Designing a nanobody against a Xanthomonadales glutaredoxin

The starting design is a 114-residue nanobody set against a glutaredoxin from Xanthomonadales. Every structure and outcome here is a model's prediction, plausible but untested by experiment.

Target: MDVVDEIKAIVAAHPIVLFMKGTPEFPTCGFSDRAVKALEAAGAVFHPVNVLADPRIRAGLPHYSNWPTFPQLFLLGEFIGGCDIVEDLHAAGELKRMAAEVAGADS

Starting nanobody: QVQLVESGGGLVQAEGSLRLSCLVSGDISFYISIGWYRQAPGKQREFVARILGESITNYADSVRGRFTISKDNSKKTLYLQMGSLQPEDTAVYYCRLTSLRSYWGQGTQVTVSS

Co-folded model of the target and the binder:
Amino acid sequence: MDVVDEIKAIVAAHPIVLFMKGTPEFPTCGFSDRAVKALEAAGAVFHPVNVLADPRIRAGLPHYSNWPTFPQLFLLGEFIGGCDIVEDLHAAGELKRMAAEVAGADS
Amino acid sequence: QVQLVESGGGLVQAEGSLRLSCLVSGDISFYISIGWYRQAPGKQREFVARILGESITNYADSVRGRFTISKDNSKKTLYLQMGSLQPEDTAVYYCRLTSLRSYWGQGTQVTVSS
């Protein structure tokens, strides 16, 4: 499976996806840790992908999203942003709203 | 259904300015983002700018500092103020709204002459 097709499948299968360095329990990057903290504080249910465990995704995702760094947050298949944008959305209360609507608002 | 109608495109000299508008109509119960994309002849469509939620803006590096995205909720209109325009900004500009699905406008042509 081509890595682009794999990335598309992941972001289509889960409403909220965070590509990160490490896991939520053991993040290996301060930016990934901050993004996880913001999502957890917002009450978001998200699917983490540890890019250190998959070098093809780590190398391919920046070309797919046109974003050079990690973490990368996807909502409903759309790349939303990295750590700074995730934190801005959280501070504005928007991350909580989006997470709640995605989880239960498909009506 | 949601409909997006772009306007404000045209011909402008290099270093000039244009303001694009995108009128949003229809029933929107929820959305993630609204923004602008563009497609130059022979190129793939590319991201320009968007508003996430109510106020968080995001710009492509190629337009940062030159373009400003904004919206007026009372007029249901998204704007793109384009300054310091260069010939490489020539493209059809599309409005996009993302909710549980993406909605696209028909596009408006921007042509920047040297």

Residues are numbered sequentially along each chain, without an antibody scheme. In CDR1, Phe30 rests on target Glu101, and Ile32 on target Leu75, Leu76 and Met98. CDR2 lies across target Ile80, Ile85, Asp88, Leu89 and Glu94. Binder Ser33, Arg50 and Thr98 make polar contacts with target Glu78. Each design is compared with the template, the best design so far.

Q: Phe30 and Ile32 supply CDR1's packing, and Thr98 hydrogen-bonds to target Glu78. What do Phe30Leu, Ile32Leu and Thr98Gly do together?

A: The design ranks far lower, and the model cannot place it reliably. Lost packing may contribute, but no single mutation can be blamed.

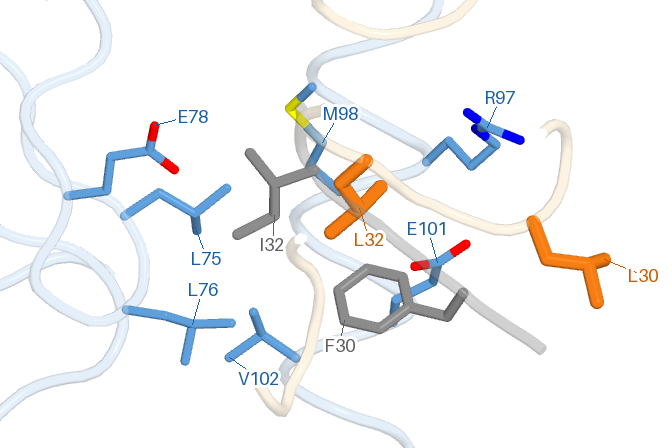
Ile32Leu and Phe30Leu near target Leu75, Leu76, Met98 and Glu101, with old side chains gray, new ones orange and target residues blue. Throughout, dashed lines are the polar contacts of just the one model drawn; the discussion ignores those that don't recur across predictions.

Q: Arg96, in CDR3, only grazes target Glu78. How does Arg96Glu fare?

A: Predicted binding is reduced. Two negative charges now sit close together, and repulsion probably explains why binder Ser33, Arg50 and Thr98 lose their bonds to target Glu78.

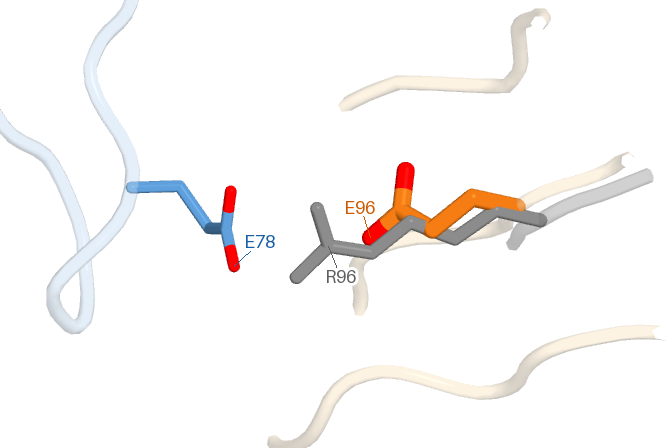
Arg96Glu beside target Glu78.

Q: What about Arg96Gln, a neutral side chain in the same spot?

A: This is expected to hurt too, and the pose becomes uncertain. Avoiding repulsion seems insufficient: the positive charge itself probably helps.

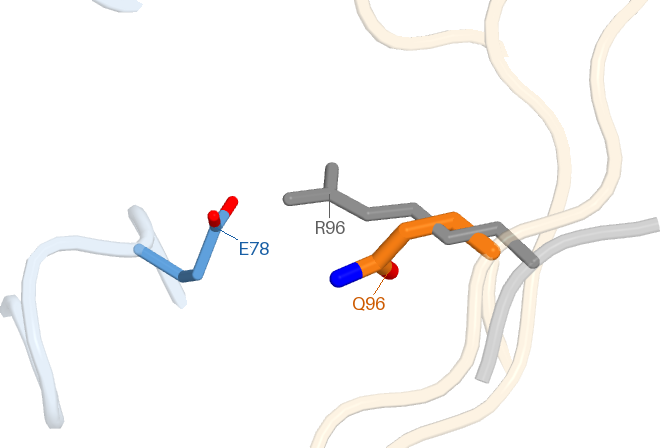
Arg96Gln beside target Glu78.

Q: Leu52 leans on target Ile80. What follows from Leu52Tyr?

A: It ranks lower, with no dependable pose. The larger, polar-tipped ring may fit this hydrophobic patch poorly.

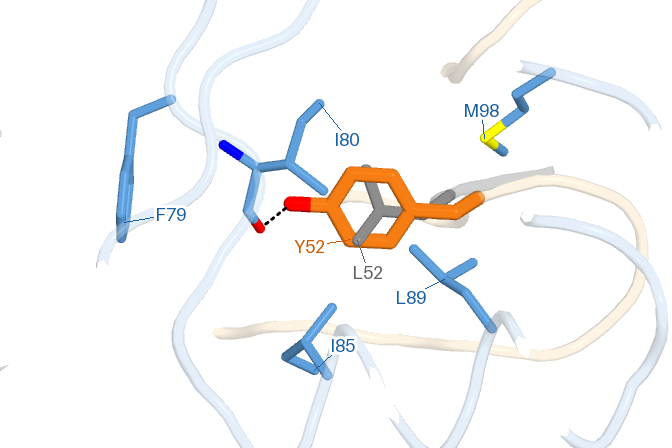
Leu52Tyr near target Ile80, Ile85 and Leu89.

Q: Leu100 brushes target Leu76 and Ala105. What does Leu100Arg do?

A: Predicted binding is improved, and this becomes the template. The arginine forms a salt bridge and a backbone hydrogen bond with target Glu101 and packs on target Ala105, so its reach and charge likely suit this acidic helix. Around target Glu78, binder Arg96 gains a salt bridge while Ser33 and Thr98 lose their hydrogen bonds.

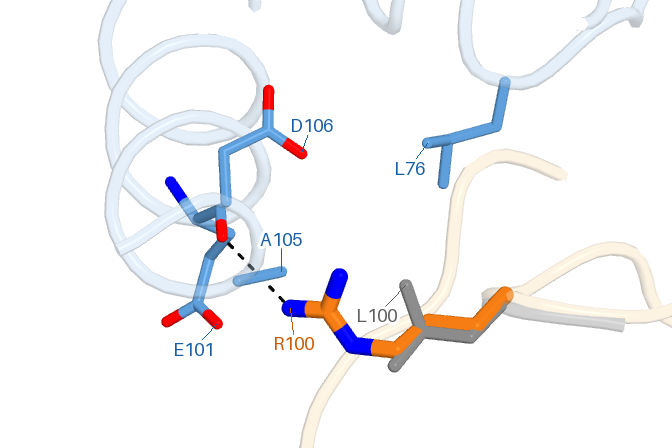
Leu100Arg near target Leu76, Glu101 and Ala105.

Q: Gly53 makes faint contact with target Glu94, Arg97 and Met98. How does Gly53Ser compare?

A: It ranks lower. The serine packs on target Glu94 and a few contacts appear elsewhere, but binder Glu54 loses its backbone hydrogen bond to that glutamate. Even a small side chain may disturb this loop.

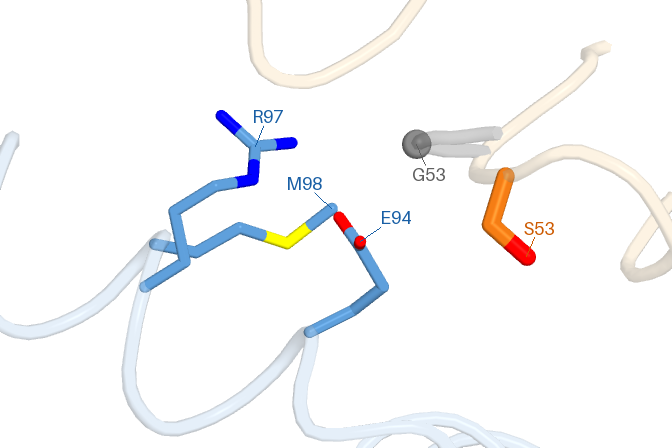
Gly53Ser near target Glu94, Arg97 and Met98.

Q: Arg50 bonds to target Glu78 and the backbone of target Phe79 and Ile80, Gly53 is back in place, and Ser99 skims target Leu76. What comes of Arg50Gly, Gly53Tyr and Ser99Arg?

A: Predicted binding falls sharply, and no clear pose emerges. Removing the arginine's bonds and crowding position 53 are both plausible causes.

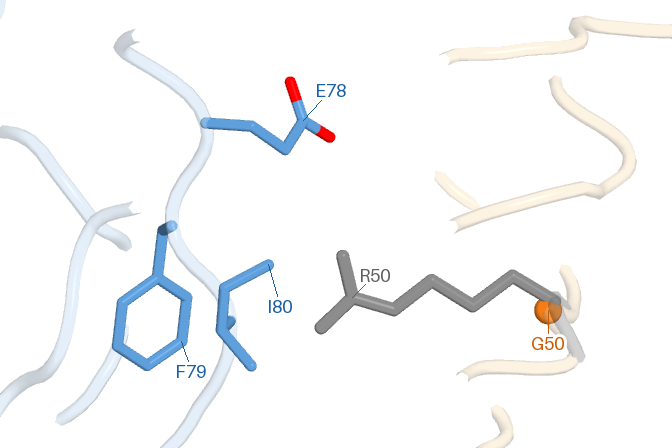
Arg50Gly, overlaid on the template's pose, near target Glu78, Phe79 and Ile80.

Q: Asn58 now touches target Ile85 only lightly. What is the effect of Asn58Asp?

A: The design ranks higher and becomes the template. The aspartate makes the same light contact, which leaves the gain unexplained.

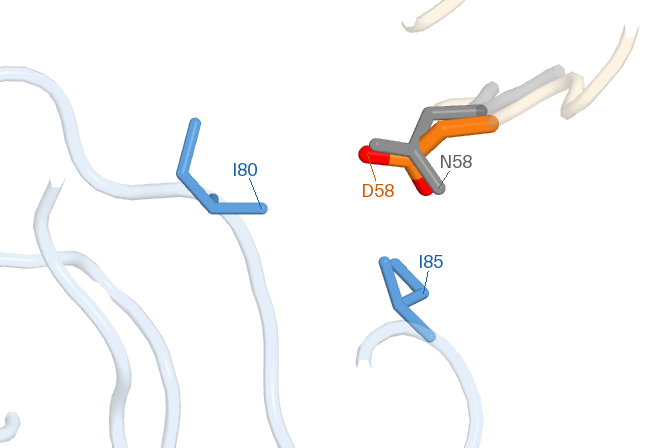
Asn58Asp near target Ile80 and Ile85.

Q: Ile32 sits on target Leu75, Leu76 and Met98, Ile56 on target Asp88 and Leu89, and Arg100 bonds to target Glu101. What happens with Ile32Leu, Ile56Leu and Arg100Leu?

A: The trio is expected to hurt badly. Leu32 and Leu56 keep the same partners, but Leu100 cannot bond to target Glu101, and binder Arg96 loses its salt bridge. Undoing the earlier arginine gain is probably part of the cost.

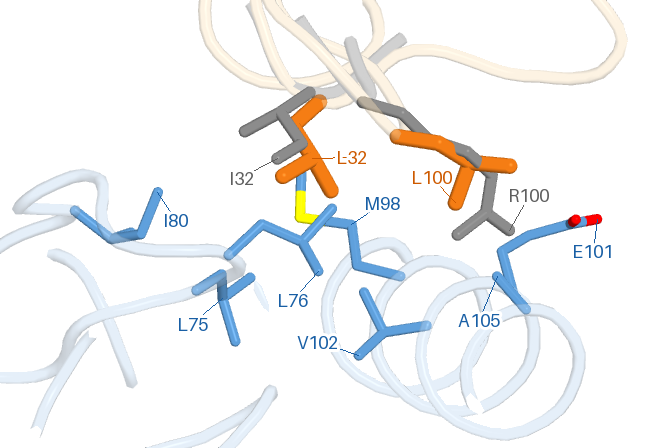
Ile32Leu and Arg100Leu near target Leu75, Leu76, Met98 and Glu101.

Q: What does Ile56Leu do alone, over target Asp88 and Leu89?

A: It ranks lower, though less severely than the trio. Its partners are unchanged, yet at target Glu78 the salt bridge from binder Arg96 gives way to hydrogen bonds from Ser33 and Thr98. Moving the side chain's branch point may subtly alter the fit.

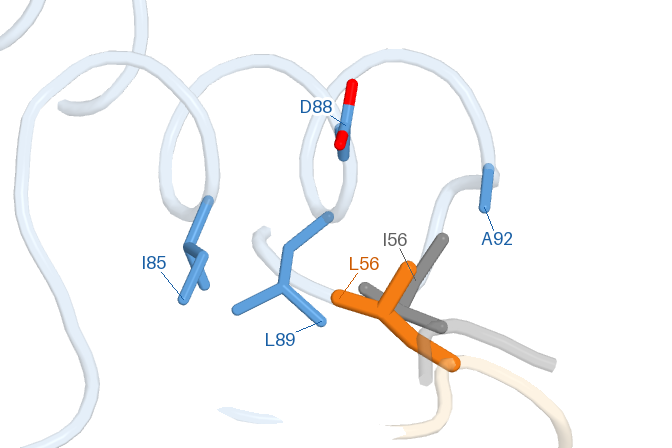
Ile56Leu near target Asp88 and Leu89.

Q: Tyr31 has no lasting target contact, Ile56 covers target Asp88 and Leu89, and Thr98 lies against target Glu78. How do Tyr31Thr, Ile56Val and Thr98Ala fare?

A: Predicted binding is improved, and all three enter the template. Thr31 grazes target Arg97, while Val56 and Ala98 keep their partners. Binder Ile32 now also packs on target Glu78, and Glu54 on target Glu94. Smaller side chains may let the loops settle closer, though the credit cannot be divided.

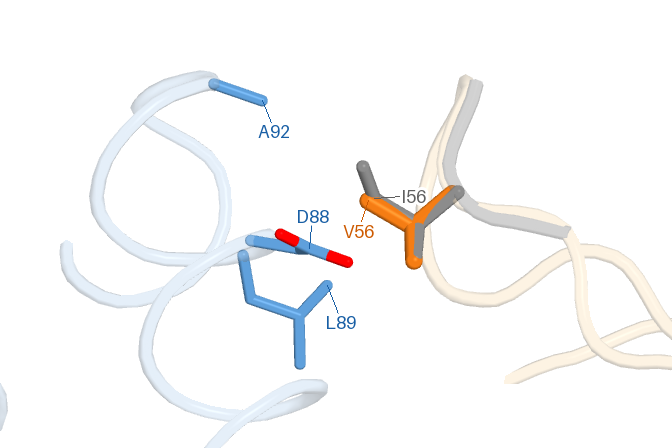
Ile56Val near target Asp88, Leu89 and Ala92.

Q: Ser33 now makes only slight contact with target Glu78. What does Ser33Asn do?

A: Predicted binding is essentially unchanged, so the template keeps serine. The asparagine hydrogen-bonds to the glutamate, perhaps only replacing a bond to water.

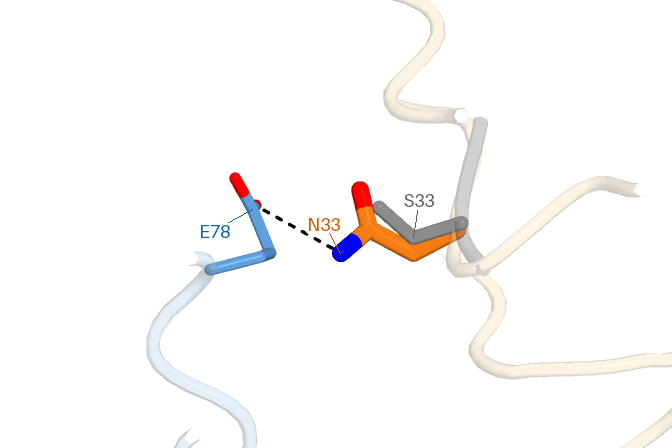
Ser33Asn beside target Glu78.

Q: Ile32 nestles against target Leu75, Leu76, Glu78 and Met98. How does Ile32Arg compare?

A: It ranks lower. The arginine keeps the hydrophobic partners and forms a salt bridge with target Glu78, but packing shifts: binder Phe30 trades target Val102 for Arg97, and binder Glu54 and Ala98 lose packing contacts. Placing a long, charged chain here probably costs more than the bridge returns.

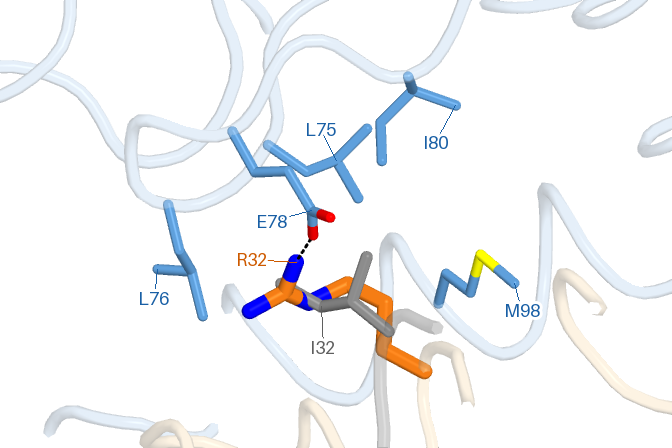
Ile32Arg near target Leu75, Leu76, Glu78 and Met98.

Q: Arg96 pairs with target Glu78, Ala98 packs on it, and Ser99 skims target Leu76. What follows from Arg96Met, Ala98Gly and Ser99Asp?

A: Predicted binding is greatly reduced. Met96 and Gly98 hardly reach the glutamate, Asp99 finds no steady partner, and binder Arg100 loses its backbone bond to target Glu101. The result fits a need for positive charge at position 96, without isolating it.

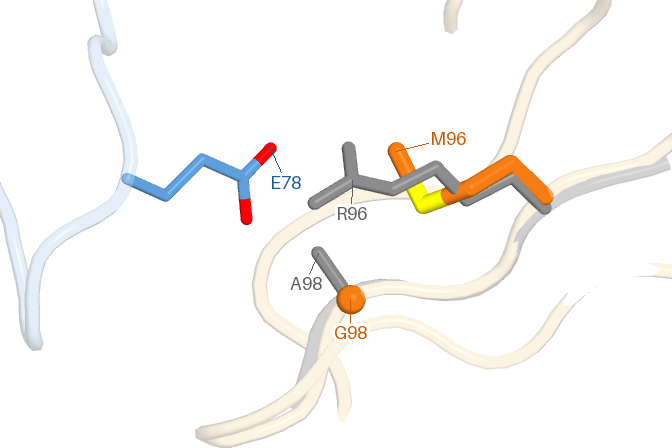
Arg96Met and Ala98Gly beside target Glu78.

Q: Arg50 hydrogen-bonds to the backbone of target Phe79 and Ile80. What does Arg50Trp do?

A: The design ranks far lower. Tryptophan packs on both residues without those bonds, the pose shifts, and binder Ile32, Glu54 and Arg100 each lose a contact. The arginine's bonds to this strand likely hold the nanobody in position.

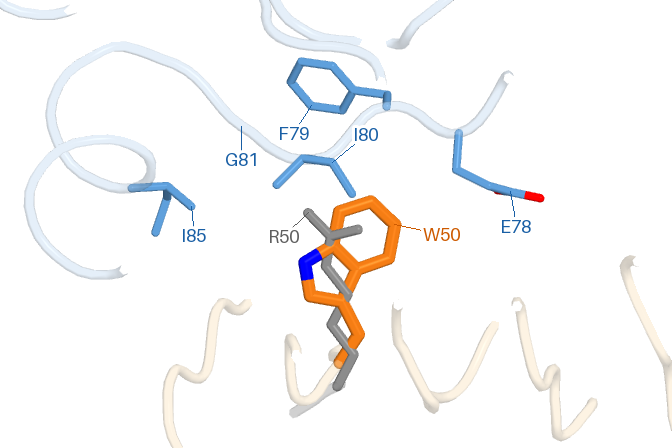
Arg50Trp near target Glu78, Phe79 and Ile80.

Q: Phe30 packs on target Met98, Glu101 and Val102, Ser33 brushes target Glu78, and Glu54 packs on and backbone-bonds to target Glu94. What comes of Phe30Tyr, Ser33Ile and Glu54Gln?

A: They are expected to hurt greatly. Gln54 keeps its contacts and Ile33 packs on target Glu78 and Ile80, but Tyr30 only grazes target Glu101, and binder Ile32 leaves target Leu76 and Glu78. Disrupted CDR1 packing is the likely cost, whichever mutation causes it.

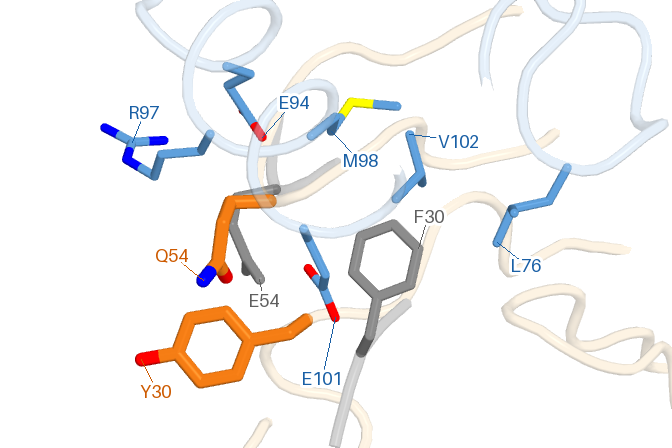
Phe30Tyr and Glu54Gln near target Glu94, Met98, Glu101 and Val102.

The best design carries Tyr31Thr, Ile56Val, Asn58Asp, Thr98Ala and Leu100Arg. It ranks far above the start, with a confidently predicted interface.

Final nanobody: QVQLVESGGGLVQAEGSLRLSCLVSGDISFTISIGWYRQAPGKQREFVARILGESVTDYADSVRGRFTISKDNSKKTLYLQMGSLQPEDTAVYYCRLASRRSYWGQGTQVTVSS

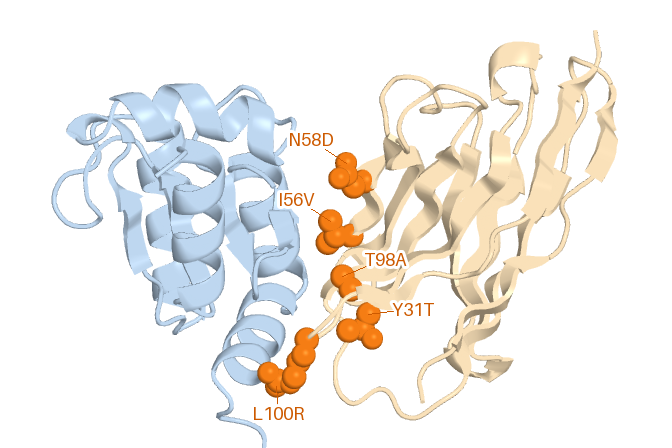
The final complex, with the target pale blue, the binder pale orange and side chains that differ from the start as orange spheres.

Against this target, the predictions favor three binder arginines: Arg50 on the backbone of target Phe79 and Ile80, Arg96 paired with target Glu78, and Arg100 reaching target Glu101. They favor hydrophobic packing from Phe30 on target Met98 and Val102, Ile32 on target Leu75, Leu76 and Met98, and Leu52 on target Ile80 and Ile85. Glycine suits position 53, beside binder Glu54's backbone bond to target Glu94, and aspartate is preferred to asparagine at 58. Valine or isoleucine fits at 56, and a small side chain at 98, although Val56 and Ala98 are supported only as part of a group.

The predictions argue against an acidic or neutral residue at 96, large rings at 50 or 52, leucine at 56 and arginine at 32. A new polar bond to the target does not guarantee a higher rank, especially when it disturbs the packing around it.